Nanobody substitutions at the surface of CutA

The target was the divalent-cation tolerance protein CutA from Oceaniferula. Its site combined a helical patch, a stretch of strands and neighbouring loops, with many acidic and aromatic side chains.

Target sequence: MTEAMIVLCGFPNEDEARHIGTHLVERQYAACVNLLPGVESIYRWQGKLCREREIMAVMKTTRAGFAALSRELVAMHSYDEPEVLALPVADGSPGYLQWLIDGVRG

Starting nanobody (VHH): QVQLAETGGGLVQPGGARTLSCAASESNIRKYTLGWYRQAPGKPRELVAEITSYGKTNYGDSLKGRFTISRDNAANTVNLQMNNLAPEDTALYYCNALRHITKGKEEYWGQGTQVTVSS

Folding the sequences together gives this model.
């Protein structure tokens, strides 16, 4: 296991995803945020099958930085209970991992 | 639950201007997508304008920049500035608020305020 964490978060539109993603990188909550368009979310809501287009963000942070990232992300996100899921990074290329860790404050 | 109350409707002459205001009971509307819709007699309700939590606006196709939506999160209001009004703009105007819980949405409507354009 490395110090690195991947955070998955869905957004309702590209403008919000860019706004929040830019903020998180500028303030060093994340070293990098990838924005993946063309995502279709399929889910049940109030007894109905729903399909929505979303932007999926893949955020790169650290174990130590996750709590701060999560608080900031939830506070800024337009959903009441946004999708914020952390995945530990088992391994990675050493140079990339060092770059990631150096890019996250705290 | 949010309650929405529209004001600013009434009679206006062609070419005139009017600002509609909608007050929300929610103390923090920052996360909502807010909007204005209208319905003329015998027609379906149509989007006039909407504004997202981060300020992106979207307008109905036929409005040609005559209308401007804005939000004031501190005052818990959303406003619609309407310019160069014509008889075709006569309608009941509804305030709308949309909130996402997780991915699902909840939608709230005001009771509407009438705008009547006549000479």
């Amino acid at each position: 296991m490395t110090e690195a964490m991947i955070v998955l978060c869905g957004f309702p539109n590209e403008d919000e995803a860019r706004h929040i993603g830019t903020h998180l990188v500028e303030r060093q909550y994340a070293a990098c945020v990838n924005l993946l368009p063309g995502v279709e979310s399929i889910y049940r809501w109030q007894g109905k099958l729903c399909r929505e287009r979303e932007i999926m963000a893949v955020m790169k942070t650290t174990r130590a930085g996750f709590a701060a990232l999560s608080r900031e992300l939830v506070a800024m996100h337009s959903y009441d209970e946004p999708e914020v899921l952390a995945l530990p990074v088992a391994d990675g290329s050493p140079g990339y991992l060092q770059w990631l860790i150096d890019g996250v404050r705290g | 639950q949010v309650q929405l109350a529209e004001t600013g409707g009434g009679l206006v002459q062609p070419g005139g201007a009017r600002t509609l205001s909608c007050a929300a009971s929610e103390s923090n509307i920052r996360k909502y997508t807010l909007g204005w819709y209208r319905q003329a007699p015998g027609k379906p309700r149509e989007l006039v304008a909407e504004i997202t939590s981060y300020g992106k606006t979207n307008y109905g196709d036929s409005l040609k920049g005559r209308f401007t939506i804005s939000r004031d999160n501190a005052a818990n209001t959303v406003n619609l500035q309407m310019n160069n009004l014509a008889p075709e703009d006569t309608a009941l105007y509804y305030c709308n608020a949309l909130r996402h819980i997780t991915k699902g949405k909840e939608e709230y409507w005001g009771q509407g305020t009438q705008v009547t354009v006549s000479s």

Residues were numbered sequentially along each chain, without an antibody numbering scheme. All structures and effects of sequence changes were computed rather than measured. Each step made substitutions in the template, the best binder design up to that point.

1. Modelling suggested that Tyr54Thr with Ile101Gln hindered recognition of the target. In CDR2, Tyr54 had rested against target Glu16, His19, Ile20 and Met76, while Ile101 in CDR3 had met target Trp45. The variant could not be placed reliably, but losing two large, mostly nonpolar side chains was a plausible cause.

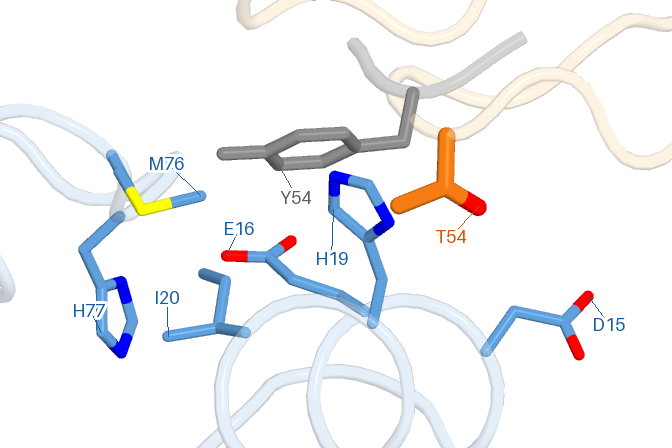
Tyr54Thr near target Glu16, His19, Ile20 and Met76, with the old side chain gray, the new one orange and target residues blue. Throughout, dashed lines are the polar contacts of just the one model drawn; the discussion ignores those that don't recur across predictions.

2. In the Lys56Thr and Ile101Val variant, the predicted interaction was strengthened, and it became the template. Thr56 in CDR2 kept lysine's contact with target Asp15 and added a hydrogen bond to it. Val101 retained the packing against target Trp45 and the backbone bonds to Asp80 and Glu81. The new bond may have helped, although neither substitution was tested alone.

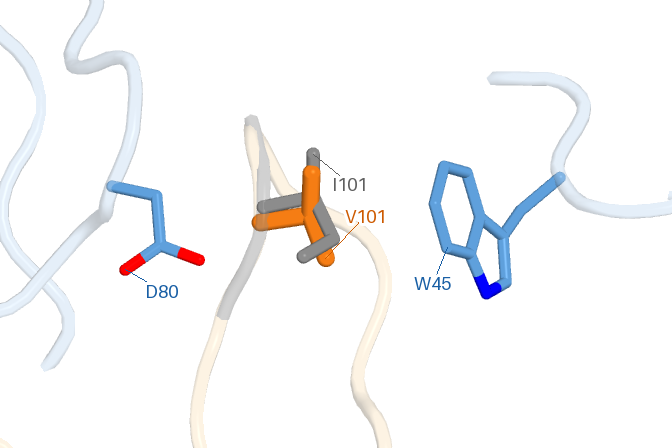
Ile101Val beside target Trp45 and Asp80.

3. The Tyr54Arg and Thr56Lys variant was predicted to be a far worse binder than the template. No dependable pose emerged. Adding positive charge near target Asp15 and Glu16 apparently could not replace the ring's packing and threonine's hydrogen bond.

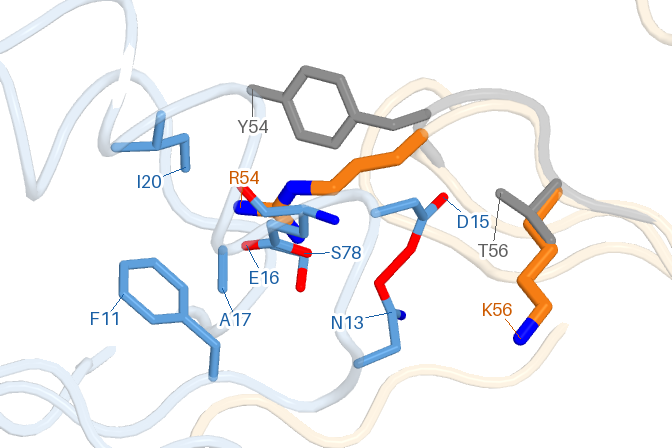
Tyr54Arg and Thr56Lys, laid onto the template's pose, near target Asp15, Glu16 and Ile20.

4. Modelling suggested that Lys31Arg, Asn58Thr, His100Arg and Gly104Ala together enhanced recognition, and all four were carried forward. In CDR1, Arg31 hydrogen-bonded to the target backbone at Val74 as well as His77. In CDR3, Arg100 added a salt bridge to target Glu52 and contact with Pro12, while Ala104 settled against target Tyr43 and Trp45, which glycine had only grazed. Thr58 made no lasting contact. Binder Lys103 and Lys105 each traded a backbone hydrogen bond for more packing, so the gain had several possible sources.

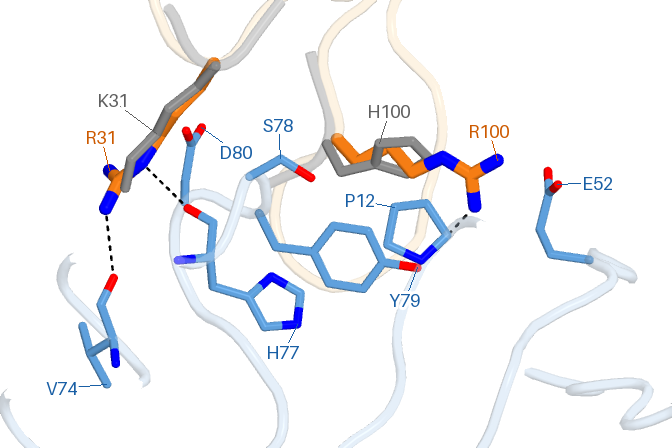
Lys31Arg and His100Arg with target Pro12, Glu52, Val74 and His77.

5. In the Thr52Ser, Tyr54Arg, Arg99His and Arg100Asn variant, the predicted interaction was weakened. CDR3 lost the arginines' salt bridges to target Asp80 and Glu52, although His99 still hydrogen-bonded to Asp80. Arg54 paired with target Asp15 but left Ile20 and Met76, and binder position 52 had little contact either way. The new charge pair seemingly fell short of the losses.

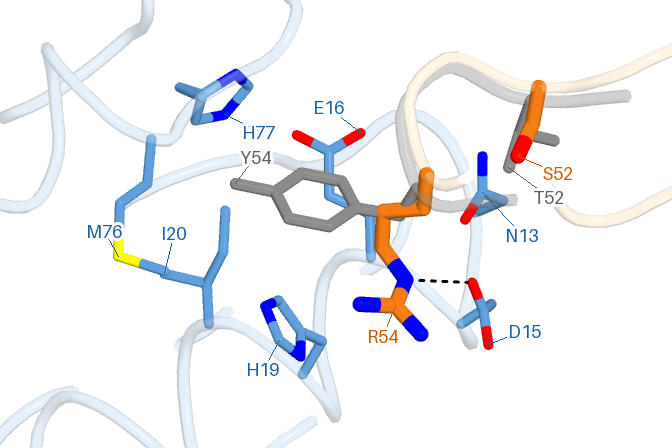
Tyr54Arg and Thr52Ser near target Asn13, Asp15, Glu16 and His19.

6. The Arg99Glu and Arg100Asn variant was predicted to be a worse binder than the template. Both arginine salt bridges disappeared, Glu99 faced the like charge of target Asp80, and binder Val101 lost its backbone bonds. New links from binder Arg31 to target Asp80 and binder Glu106 to target Trp45 apparently did not compensate.

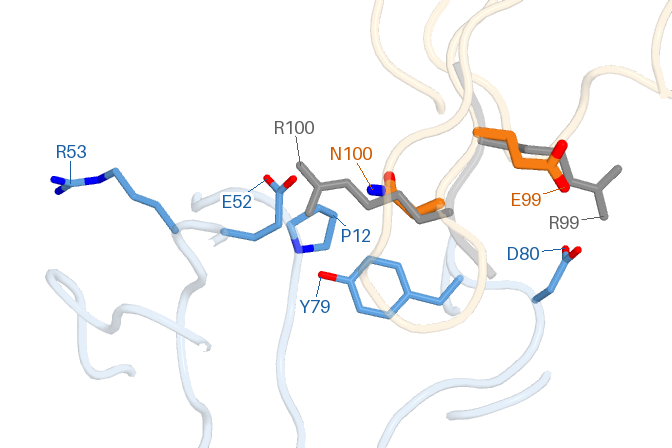
Arg99Glu and Arg100Asn near target Glu52, Tyr79 and Asp80.

7. Modelling suggested that Arg31Tyr with Tyr54Arg greatly hindered recognition. The variant's position was uncertain. Exchanging the two residue types removed a guanidinium group suited to the target backbone at Val74 and His77 and a ring suited to the helical patch, and either loss could have mattered.

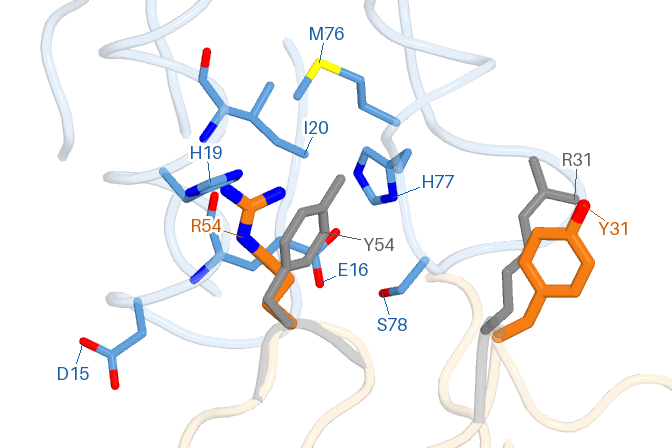
Arg31Tyr and Tyr54Arg, laid onto the template's pose, near target Glu16, His19, His77 and Ser78.

8. In the Thr102Tyr and Lys103Gly variant, the predicted interaction was greatly weakened, with no reliable pose. Lys103 in CDR3 had lain along target Ser41, Tyr43 and Tyr79 and formed salt bridges with Glu54 and Glu83. Glycine could supply neither reach nor charge, a likely cost, though extra bulk at the lightly engaged position 102 may have contributed.

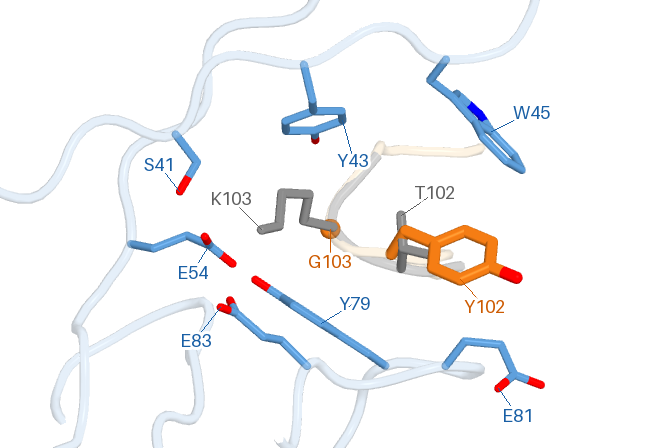
Thr102Tyr and Lys103Gly with target Tyr43, Glu54, Tyr79 and Glu83.

9. The Arg30Tyr, Arg100Phe, Lys103Asn and Ala104Ser variant was predicted to be a far worse binder than the template. Its contacts could not be established. Arg30 in CDR1 had bonded to the backbone of target Ala75, and binder Arg100 and Lys103 had paired with target glutamates. Stripping positive charge from this acidic interface probably hurt.

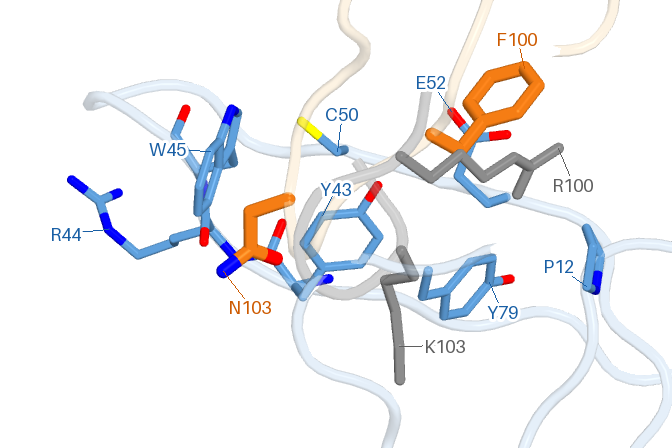
Arg100Phe and Lys103Asn, laid onto the template's pose, near target Tyr43, Glu52 and Tyr79.

10. Modelling suggested that Tyr32Leu with Ser53Ala enhanced recognition, and both entered the template. Position 32 in CDR1 had no persistent target contact before or after. In CDR2, Ser53 had brushed target Glu16 and Ser78, and alanine brushed only Ser78. The contacts did not explain the gain.

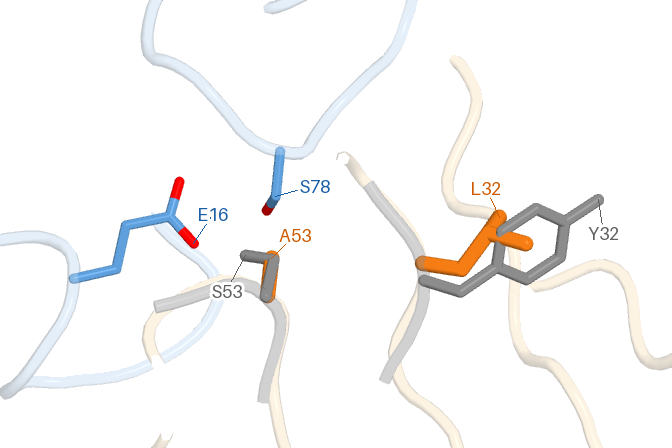
Tyr32Leu and Ser53Ala with target Glu16 and Ser78.

11. In the Arg31Ala and Thr56Asp variant, the predicted interaction was greatly weakened. There was no trustworthy pose to inspect. Alanine lacked the side chain that had bonded to target Val74 and His77, and Asp56 would be expected to repel target Asp15, threonine's former partner.

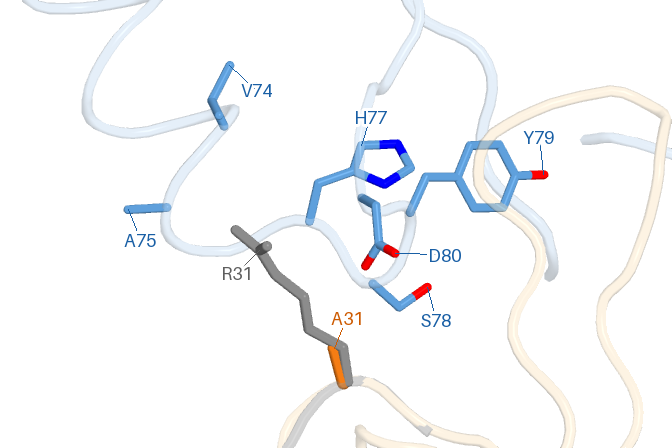
Arg31Ala, laid onto the template's pose, near target Val74, His77 and Ser78.

12. The Tyr54Phe and Arg100Tyr variant was predicted to be a worse binder than the template. Phe54 kept the ring packing but lost the hydrogen bond to target Met76. Tyr100 stayed against target Pro12 and Tyr79 without the Glu52 salt bridge, suggesting that packing alone did not make up for the polar contacts.

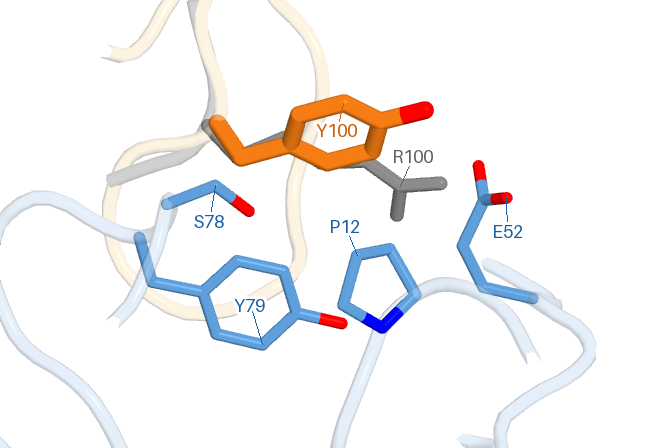
Arg100Tyr beside target Pro12, Glu52 and Tyr79.

13. Modelling suggested that Tyr54Asp, Arg99Leu, Arg100Ser and Ala104Tyr severely hindered recognition. The variant found no settled position. It had lost two salt-bridging arginines, gained an acid near target Glu16 and put a large ring where alanine had fitted against target Tyr43 and Trp45, all plausible costs.

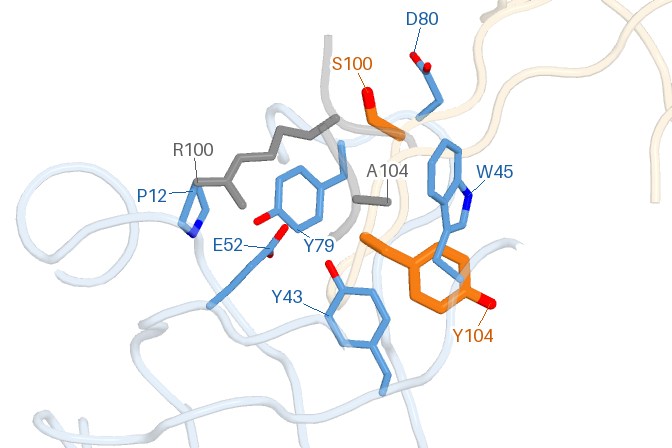
Arg100Ser and Ala104Tyr with target Tyr43, Trp45, Glu52 and Tyr79.

14. In the Ala53His and Arg100Lys variant, the predicted interaction was sharply weakened. Lys100 kept the positive charge but missed the salt bridge to target Glu52. His53 gained contacts with target Glu16, Met76 and Ser78, yet binder Arg30 and Thr56 lost their hydrogen bonds, perhaps because the larger residue displaced its surroundings.

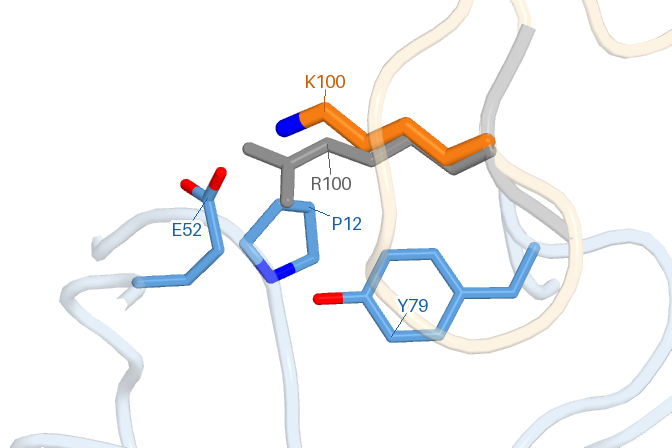
Arg100Lys beside target Pro12, Glu52 and Tyr79.

15. The Tyr54Glu and Thr102Met variant was predicted to be a worse binder than the template. Glu54 bonded to the backbone of target Glu16 but sat near its negative charge and gave up His19, Ile20 and Met76. Closer contact between Met102 and target Glu81 apparently did not offset this.

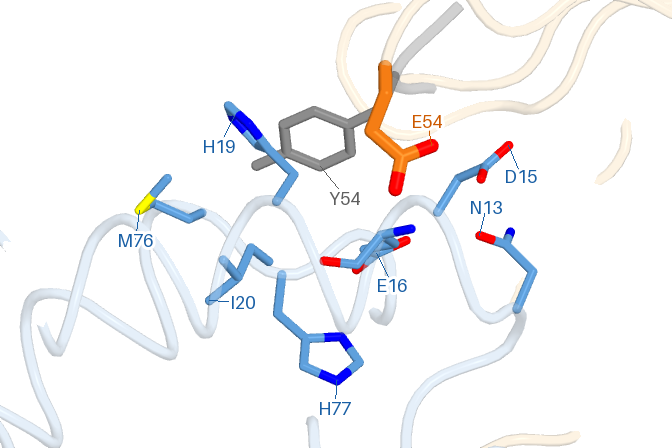
Tyr54Glu near target Glu16, His19, Ile20 and Met76.

16. Modelling suggested that Tyr54Phe with Thr102Phe left recognition about the same, and the template was retained. Phe54 again packed without the bond to target Met76, while Phe102 leaned on target Trp45 and Glu81. Binder Arg100 lost its salt bridge and Val101 its backbone bonds, so added packing may have balanced lost polar contacts.

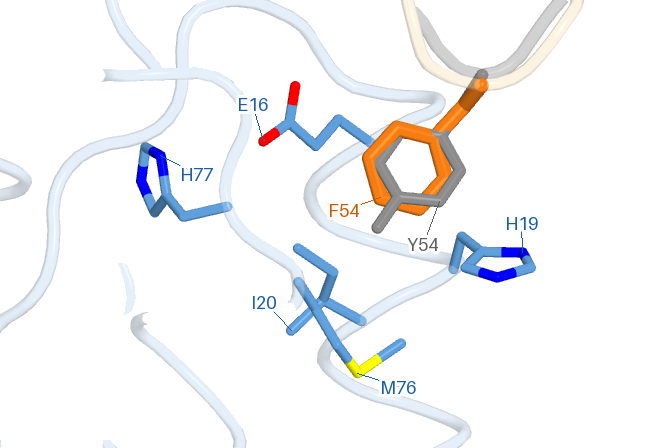
Tyr54Phe near target Glu16, His19, Ile20 and Met76.

17. In the Arg31Phe and Val101Ile variant, the predicted interaction was weakened. Phe31 lay against target Met76, His77 and Ser78 but could not donate arginine's hydrogen bonds, and binder Arg30 lost its bond to target Ala75. Ile101 made the same contacts as valine, which pointed tentatively to CDR1 as the cause.

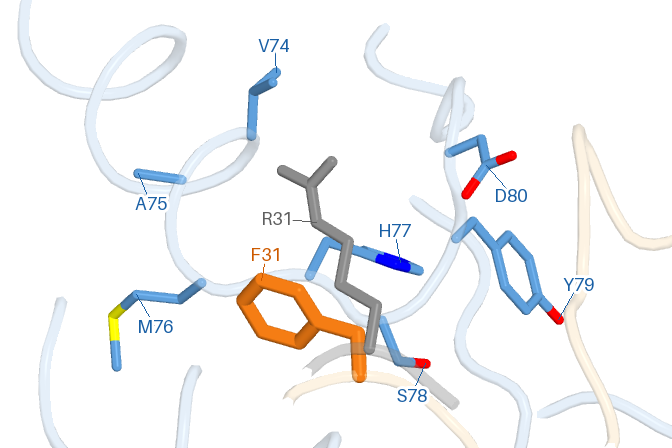
Arg31Phe beside target Val74, Met76, His77 and Ser78.

18. The Arg31Lys and Ala104Pro variant was predicted to be a worse binder than the template. Both new residues kept their predecessors' contacts, but binder Val101 came away from target Trp45 and binder Lys103 from target Tyr79. Proline's rigidity may have reshaped CDR3, though its effect was not isolated.

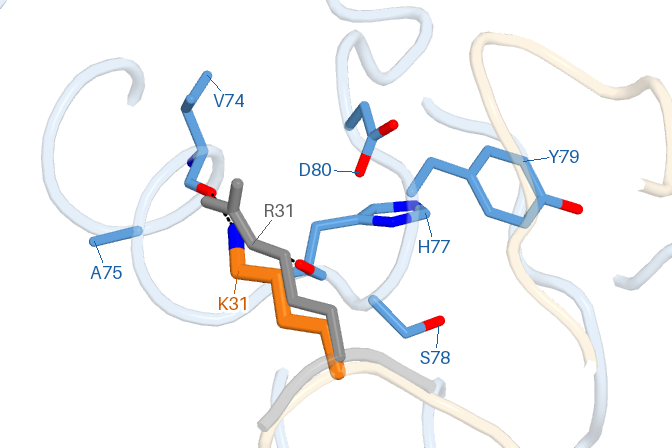
Arg31Lys beside target Val74, His77 and Ser78.

The best design came from step 10 and carried Lys31Arg, Tyr32Leu, Ser53Ala, Lys56Thr, Asn58Thr, His100Arg, Ile101Val and Gly104Ala. It was predicted to bind far better than the starting nanobody, with moderate confidence in the modelled interface.

Final sequence: QVQLAETGGGLVQPGGARTLSCAASESNIRRLTLGWYRQAPGKPRELVAEITAYGTTTYGDSLKGRFTISRDNAANTVNLQMNNLAPEDTALYYCNALRRVTKAKEEYWGQGTQVTVSS

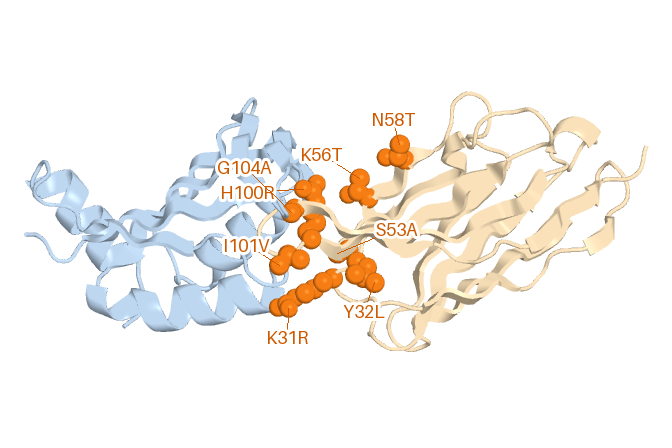
The final complex, with the target pale blue, the binder pale orange and side chains that differ from the start as orange spheres.

Against this target, the predictions favored a positively charged CDR3, with Arg99 facing target Asp80, Arg100 and Lys105 facing target Glu52, and Lys103 reaching target Glu54 and Glu83. Compact nonpolar residues at binder positions 101 and 104 covered target Trp45, and the backbone at 100 and 101 paired with target Asp80 and Glu81. Toward the helices, the predictions favored binder arginines at 30 and 31 bonding to the target backbone, an aromatic ring at 54, and threonine at 56 beside target Asp15.

They disfavored acids at binder positions 54, 56 and 99, loss of the ring at 54, and replacement of Arg31, Arg100 or Lys103. Positive charge was not useful everywhere, since every variant with Arg54 fared worse. Because substitutions always came in groups, each of these preferences remained an inference from combined changes.